Mutating a nanobody against a beta-ketoacyl synthase-like protein

The target is a beta-ketoacyl synthase-like N-terminal domain-containing protein, possibly just one domain of it. Its site includes a helical patch with P87, L88, F90 and F91, a strand with V112 and V113, and the acidic D140 and D142.

Target sequence: MNPLHTLATANWPPGEPPPPLPGFSASDFNPLVAAVADLCLTDHYGEPRPDSPGEPRRTALLLASAGGDRATALAIDTGATRHRMPPLLFFQSNPNAVLGHIAARWGLTGPVVAISPADAAAPGEVPPDAMELATLLLADGDADQVLVISAEQPEQPDQPDQPAEQPDNAGHATAVLVTA

The binder is a 125-residue nanobody with three binding loops, CDR1 to CDR3. Numbering is sequential along each chain, and all mutations are in the binder.

Starting design: EVQLLESGGGLVQPGGSLRLSCAASGRTPSRAAMGWFRQAPGKGREFVATIDWSDGSTYYGDSVKGRFTISRDNSKNTAYLQMNSLRAEDTAVYYCAAAILRPLPGRDPVFIMYWGQGTQVTVSS

Computed backbone of the complex, before any changes:
């Protein structure tokens, strides 16, 4: 396959809390995903486009997260059960994801997918698994561009008896907009 | 390439009815569900209804149960949402969606969610 061309890149500053996002108050994970997407899409498109008459933005949204949003982890588990999940259950669980919000805000008409990559990406990177899937979406003609988002919350201790390990890491997120 | 072609929205009085259609083109997968979400101004996207493409089983959001019916015609690759007893709070943009399982070489398959562009439904006297 030919290498992808990068149209824009954004990183959310480590340790900076994302702006709150109405309807996504259970944790900072979904606000973080939306914030880095807004940075990257602003760099490439300028402004959101809910009503613009121009050409459609055939941009897919691909979220890669090893840990995911721990409150909504059903769709981002080990992957061993995802293909056995009934389509009805998947349909219900995925639509509350922040990716639908991003698509609506920016007028993006491409498909939406979330994966659990083999390894979490380091800050500033996206997983190779996500880039492989982005390549396939473009080759299939499902989209003209793919916004690949890698996001992770910091490791959280288990319930109350855990040691507090706070000083270093807030969550991190990277977005890369690519085309064929 | 998968595309969803939506139709059937509009303006209707309270108590009235509308029927939405969503025709899928491109790949016709064996493992899929189709359905609708809706988004009212200032709110998040709300699940409305879904239908399993192979066995026809259905599931409805609590706010529409008993008033809306989802159905399919596999020969036309089309889902329908019959909306009866419409209320002002049903006013929203309705988005057709399809969850389609995609096989991948050398790894587990992945569900991909495809979206229509949305159609406005307005319930107003």
């Amino acid at each position: 396959m030919n290498p992808l061309h990068t149209l824009a890149t954004a990183n959310w500053p480590p340790g900076e809390p994302p702006p709150p996002l109405p309807g996504f108050s259970a944790s900072d994970f979904n606000p973080l995903v939306a914030a880095v997407a807004d940075l990257c899409l602003t760099d490439h498109y300028g402004e959101p486009r809910p009503d613009s008459p121009g050409e459609p933005r055939r941009t897919a949204l691909l979220l890669a997260s090893a840990g995911g949003d721990r409150a909504t982890a059903l769709a981002i588990d080990t992957g061993a059960t995802r293909h056995r999940m009934p389509p009805l259950l998947f349909f219900q669980s995925n639509p509350n994801a922040v990716l639908g919000h991003i698509a609506a805000r920016w007028g993006l008409t491409g498909p939406v997918v979330a994966i659990s990559p083999a390894d979490a990406a380091a800050p500033g990177e996206v997983p190779p698994d996500a880039m492989e899937l982005a390549t396939l979406l473009l080759a299939d003609g499902d989209a003209d561009q793919v916004l690949v988002i890698s996001a992770e919350q910091p490791e959280q201790p288990d319930q109350p008896d855990q040691p507090a390990e706070q000083p270093d890491n807030a969550g991190h997120a990277t977005a890369v907009l690519v085309t064929a | 390439e998968v595309q969803l072609l939506e139709s059937g929205g509009g303006l209707v009085q309270p108590g009235g009815s509308l029927r939405l259609s969503c025709a899928a083109s491109g790949r016709t997968p064996s493992r899929a569900a189709m359905g609708w979400f809706r988004q009212a101004p200032g709110k998040g996207r709300e699940f409305v209804a879904t239908i399993d493409w192979s066995d026809g089983s259905t599931y409805y959001g609590d706010s529409v149960k008993g008033r809306f019916t989802i159905s399919r015609d596999n020969s036309k690759n089309t889902a329908y949402l019959q909306m009866n007893s419409l209320r002002a709070e049903d006013t929203a943009v309705y988005y057709c969606a399809a969850a389609i399982l995609r096989p991948l070489p050398g790894r587990d398959p992945v569900f991909i969610m495809y979206w229509g562009q949305g159609t406005q439904v307005t319930v107003s006297s």

Every structure and outcome here is computed, with nothing measured in a lab. Each mutant is built on the running best, initially the starting design, and compared with it.

1. What follows from A to L at position 33, T to I at 50, L to W at 104 and V to F at 110? Result: predicted binding is about the same, and the running best stands. In CDR3, the new aromatic rings cover more of the target, including L133 and L137. However, the pose shifts, and binder positions 33, 47 and 52 lose their packing on the helical patch. Gains and losses may cancel.

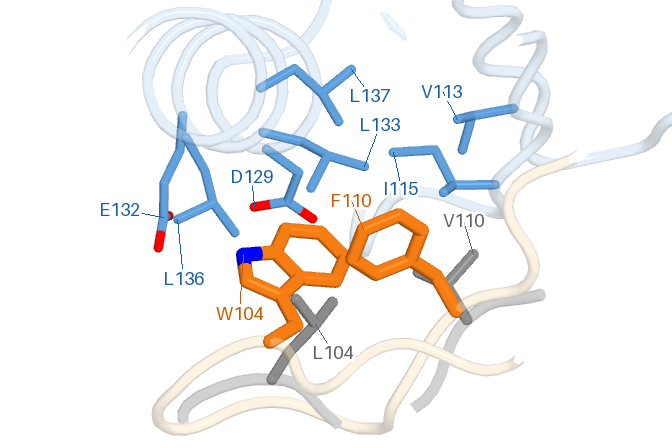
V to F at 110 and L to W at 104 near target V113, I115, L133 and L137, with old side chains gray, new ones orange and target residues blue. Throughout, dashed lines are the polar contacts of just the one model drawn; the discussion ignores those that don't recur across predictions.

2. What about T to L at position 58 and L to S at 104? Result: the mutant is predicted to bind worse and is dropped. Binder L58, in CDR2, only grazes target L88, while the short, polar S104 gives up leucine's light contact with target L133 and L136. That loss may matter, although the framework gains hydrogen bonds elsewhere.

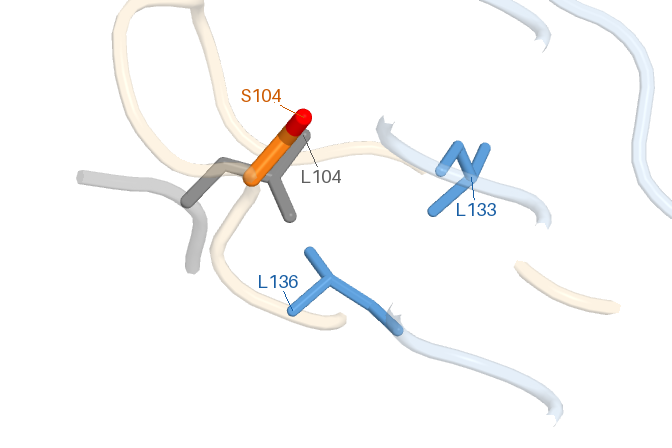
L to S at 104, with target L133 and L136.

3. How do D to Q at position 52 and A to N at 98 fare? Result: predicted affinity barely moves, so neither is kept. In CDR2, the longer, uncharged Q52 reaches target P87 as well as L88. In CDR3, N98 loses alanine's faint contact with target F91. Both changes appear tolerated.

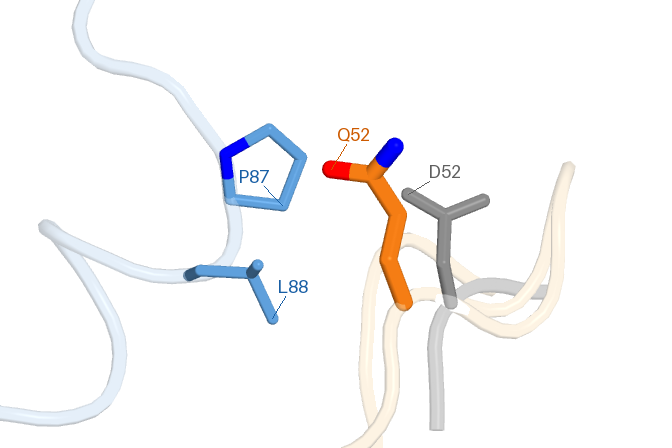
D to Q at 52, with target P87 and L88.

4. What happens with D to Y at position 52 and I to V at 112? Result: by the model, binding is about as likely as before, and the running best stays. Binder Y52 adds packing on target P87 and a hydrogen bond to the L88 backbone, while binder V112 still rests on target P111 and V113. The pose shifts and other contacts with the helical patch disappear, perhaps offsetting the gain.

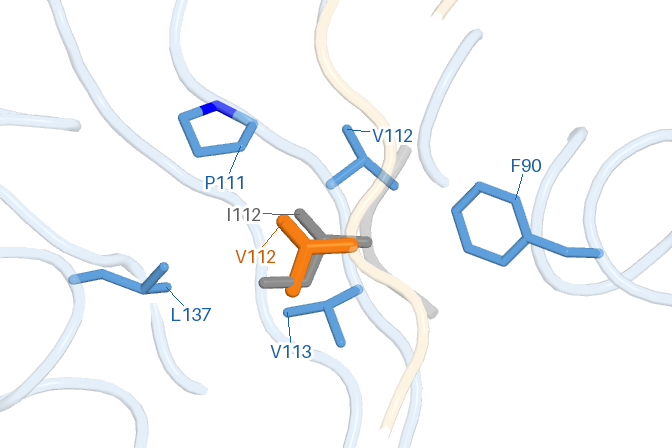
I to V at 112, with target P111, V112 and V113.

5. What do T to V at position 50 and L to R at 104 do? Result: predicted affinity increases, and this becomes the running best. In CDR2, V50 packs on target L88 and F91 just as threonine did. Binder R104 turns a glancing contact with target L136 into steady packing, plausibly through its long hydrocarbon stem, and binder V110 settles against target L133. Neither mutation is tested alone.

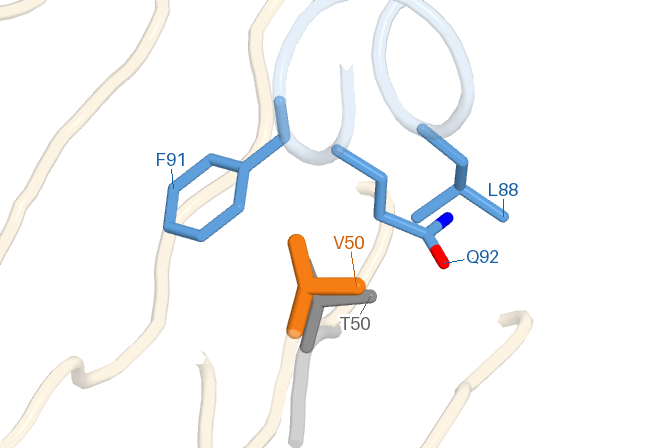
T to V at 50, with target L88, F91 and Q92.

6. What comes of V to T at position 50, A to L at 99, V to M at 110 and M to I at 113? Result: this mutant is more likely to bind, by the model, and all four mutations carry forward. Binder I113 keeps the backbone hydrogen bond to target V112 and the packing on F91, and adds F90 and N96. Binder L99 trades target F90 for P87 while holding F91, and M110 stays on target L133. The restored hydroxyl at 50 hydrogen-bonds to target Q92. As the pose shifts, the framework gains contacts with target P22, A97 and H101, while binder R27 loses its salt bridge to D140. A closer nonpolar fit around F91 may help, but the credit is shared.

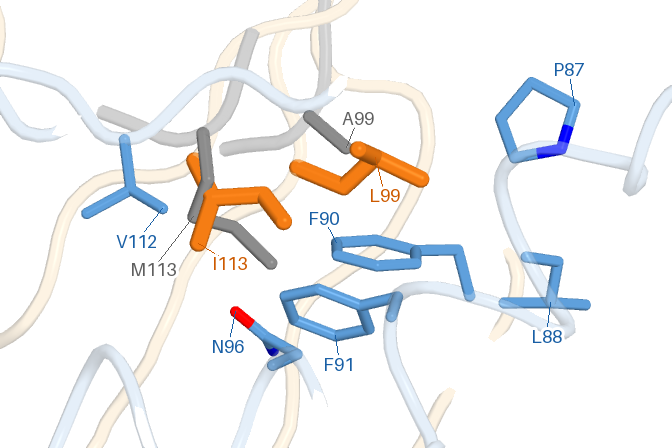
M to I at 113 and A to L at 99, with target P87, F90, F91, N96 and V112.

7. What is the effect of G to V at position 35 and A to M at 97? Result: predicted affinity decreases sharply, and both are discarded. The model finds no reliable placement for the binder. Previously binder G35 brushed target F91 and binder A97 packed against it, so larger side chains may fill space that this ring needs.

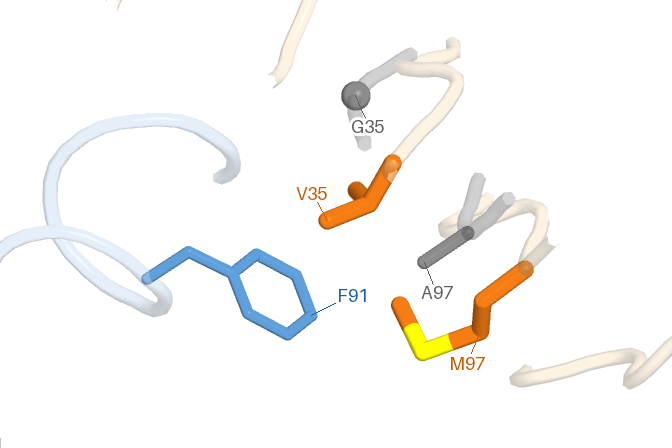
A to M at 97 and G to V at 35, with target F91.

8. How about A to L at position 98 and M to L at 110? Result: the mutant is predicted to bind much worse and is set aside. Binder L98 still only skims target F91, and L110 still packs on target L133. Binder T50 exchanges its contacts with target Q92 for packing on L88, but such modest changes do not explain so large a drop.

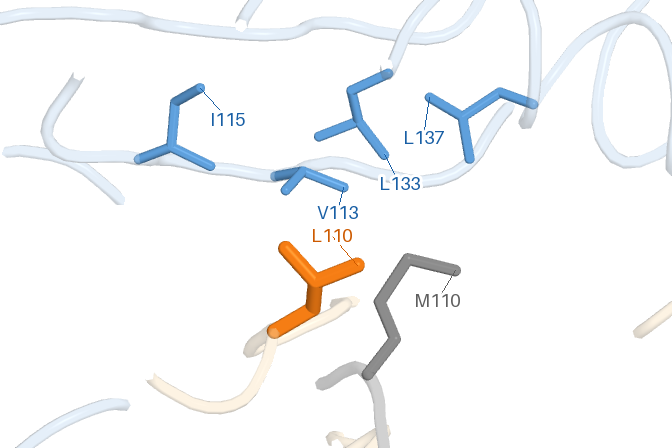
M to L at 110, with target V113, I115, L133 and L137.

9. What follows from M to K at position 34, G to N at 35, F to L at 111 and Y to A at 114? Result: the model finds binding far less likely and cannot dock the mutant with confidence, so the running best stands. The CDR1 mutations put charge and polar bulk near target F91. The CDR3 mutations remove the aromatic rings that lay on target P87 and P111. Any of these could be responsible.

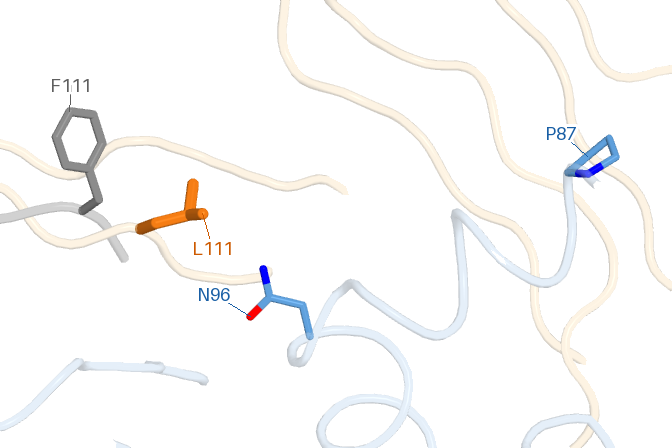
F to L at 111, with target P87 and N96.

10. What do L to P at position 99 and Y to N at 114 bring? Result: the pair is predicted to impair binding severely and is not kept. No dependable pose emerges. Binder L99 had covered target P87 and F91, and proline both shortens that side chain and constrains the backbone. Asparagine probably replaces tyrosine's flat face on target P111 poorly.

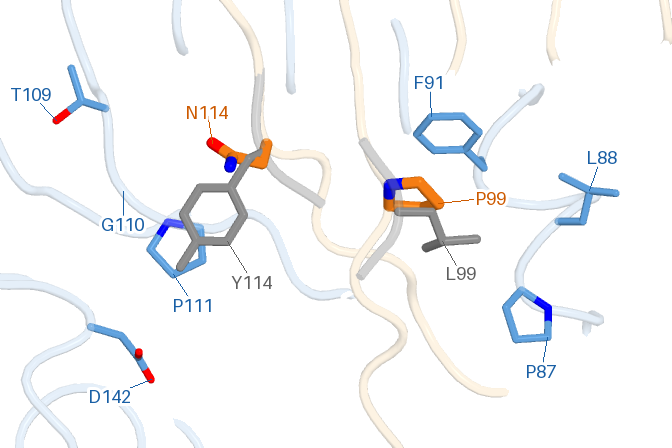
L to P at 99 and Y to N at 114, overlaid on the earlier pose, with target P87, F91 and P111.

11. What happens with T to R at position 50 and R to A at 102? Result: predicted affinity is essentially level, leaving the running best in place. Binder R50 keeps contact with target F91 and the hydrogen bond to Q92, and adds packing and a hydrogen bond with L88. Binder A102 forfeits the salt bridges to target D140 and D142. Either the effects balance or those bridges contribute little.

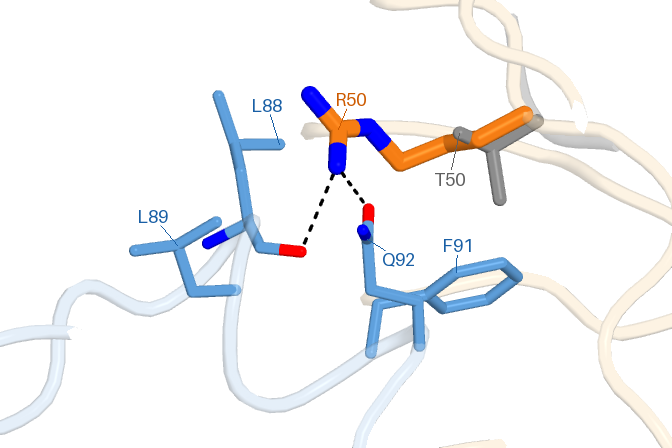
T to R at 50, with target L88, F91 and Q92.

12. How do F to T at position 111 and I to Y at 113 fare? Result: predicted binding is much worse, and the mutant is dropped. Binder T111 leaves target P87 and bonds to the backbone of S116. Binder Y113 still touches target F90 and F91, but its backbone partner changes from V112 to A114. CDR3 thus slides along the target strand, and framework hydrogen bonds to target P22 and H101 break. Tyrosine may be too bulky for the original fit.

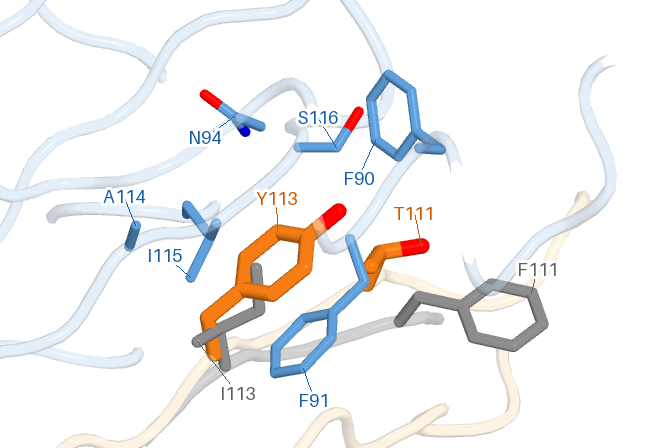
I to Y at 113 and F to T at 111, with the old binder overlaid on the new pose, near target F90, F91, A114 and S116.

13. What about L to F at position 99 and F to L at 111? Result: predicted affinity falls steeply, with no trustworthy pose, and neither is retained. Both binder residues had packed on target P87, and L99 also on F91. The swap preserves overall composition, which suggests that shape at each position matters beyond hydrophobicity.

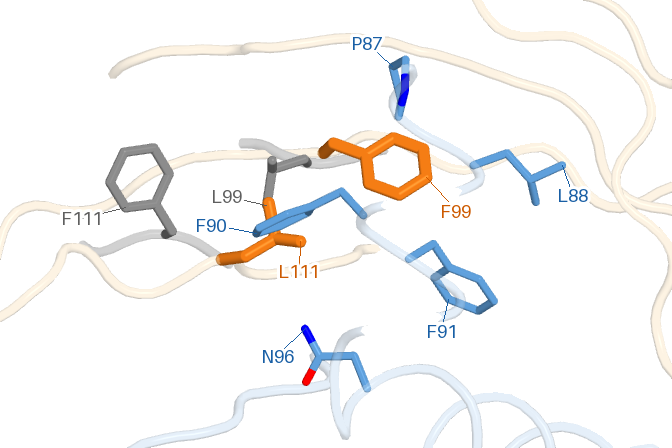
F to L at 111 and L to F at 99, with target P87, F90 and F91.

14. What comes of T to S at position 50 and I to L at 112? Result: the pair is predicted to improve binding and forms the new running best. Binder S50 retains its packing on target F91 and its hydrogen bond to Q92, while binder Y59 now packs on Q92. Binder L112 keeps target P111 but leaves V113, and binder M110 gains target L137. The mutations may work by letting neighbours settle closer.

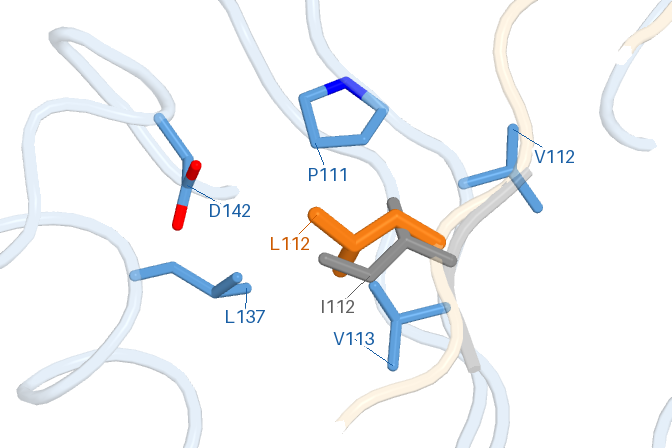
I to L at 112, with target P111, V113 and L137.

15. What do L to I at position 99 and I to T at 113 do? Result: by the model, the mutant is far less likely to bind, so the running best holds. Binder I99 keeps target F91 but loses P87. Binder T113 preserves the backbone bond to target V112 and adds a hydrogen bond to N96, yet loses F90 and F91. Binder S50 also loses its bond to target Q92. The new polar contact seems a poor trade for nonpolar packing.

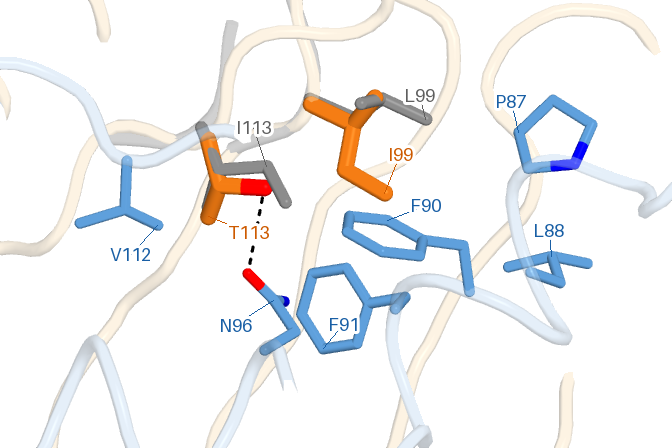
I to T at 113 and L to I at 99, with target P87, F90, F91, N96 and V112.

16. What follows from L to R at position 112 and I to Y at 113? Result: predicted affinity decreases greatly, no credible pose is found, and both are discarded. Binder L112 had rested on target P111, with I113 tucked against target F90, F91, N96 and V112. A charge on that nonpolar strand surface may be costly, and tyrosine at 113 again may not fit.

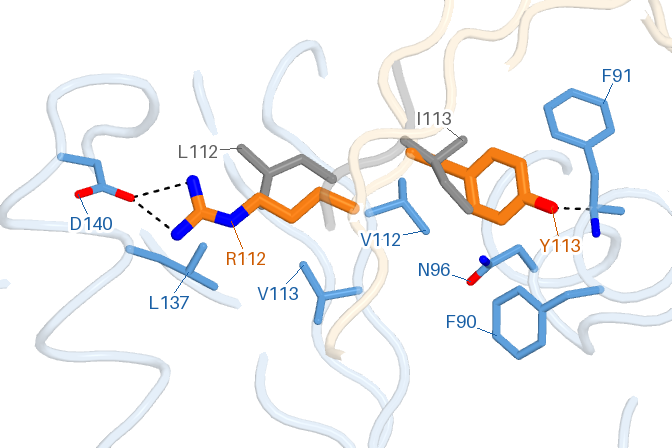
I to Y at 113 and L to R at 112, with target F90, F91, V112 and V113.

The overall best is mutant 14, predicted to bind far better than the start, with a confidently modelled interface. It carries T to S at 50, A to L at 99, L to R at 104, V to M at 110, I to L at 112 and M to I at 113.

Final design: EVQLLESGGGLVQPGGSLRLSCAASGRTPSRAAMGWFRQAPGKGREFVASIDWSDGSTYYGDSVKGRFTISRDNSKNTAYLQMNSLRAEDTAVYYCAALILRPRPGRDPMFLIYWGQGTQVTVSS

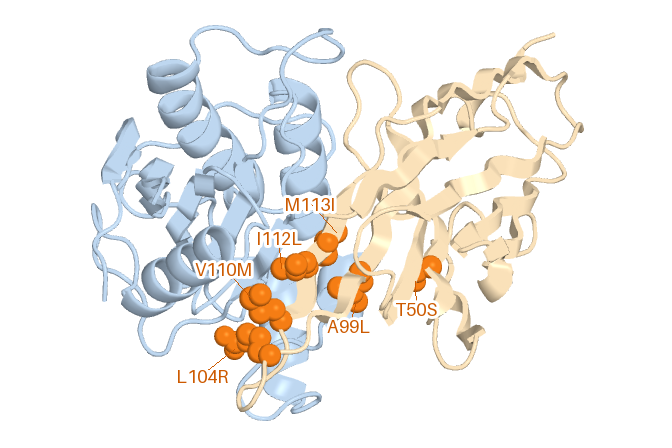
The whole final complex, with the target pale blue, the binder pale orange and side chains that differ from the start as orange spheres.

What does this target want? Although mutations were always tested in groups, the predictions favor a closely fitted nonpolar surface around target F91. That means small binder residues at 35 and 97, leucine at 99, and isoleucine at 113, whose backbone pairs with target V112. They also favor aromatic rings at binder 111 and 114, against target P87 and P111, with leucine at 112 and methionine at 110, the latter reaching target L133 and L137. Binder position 50 is permissive, with serine bonding to target Q92 in the best design, and a long side chain seems to suit 104.

The predictions argue against added bulk at binder 35 or 97, proline, phenylalanine or isoleucine at 99, tyrosine or threonine at 113, and loss of either aromatic ring. Arginine at 112 and the leucine pair at 98 and 110 also appear only in mutants predicted to bind much worse.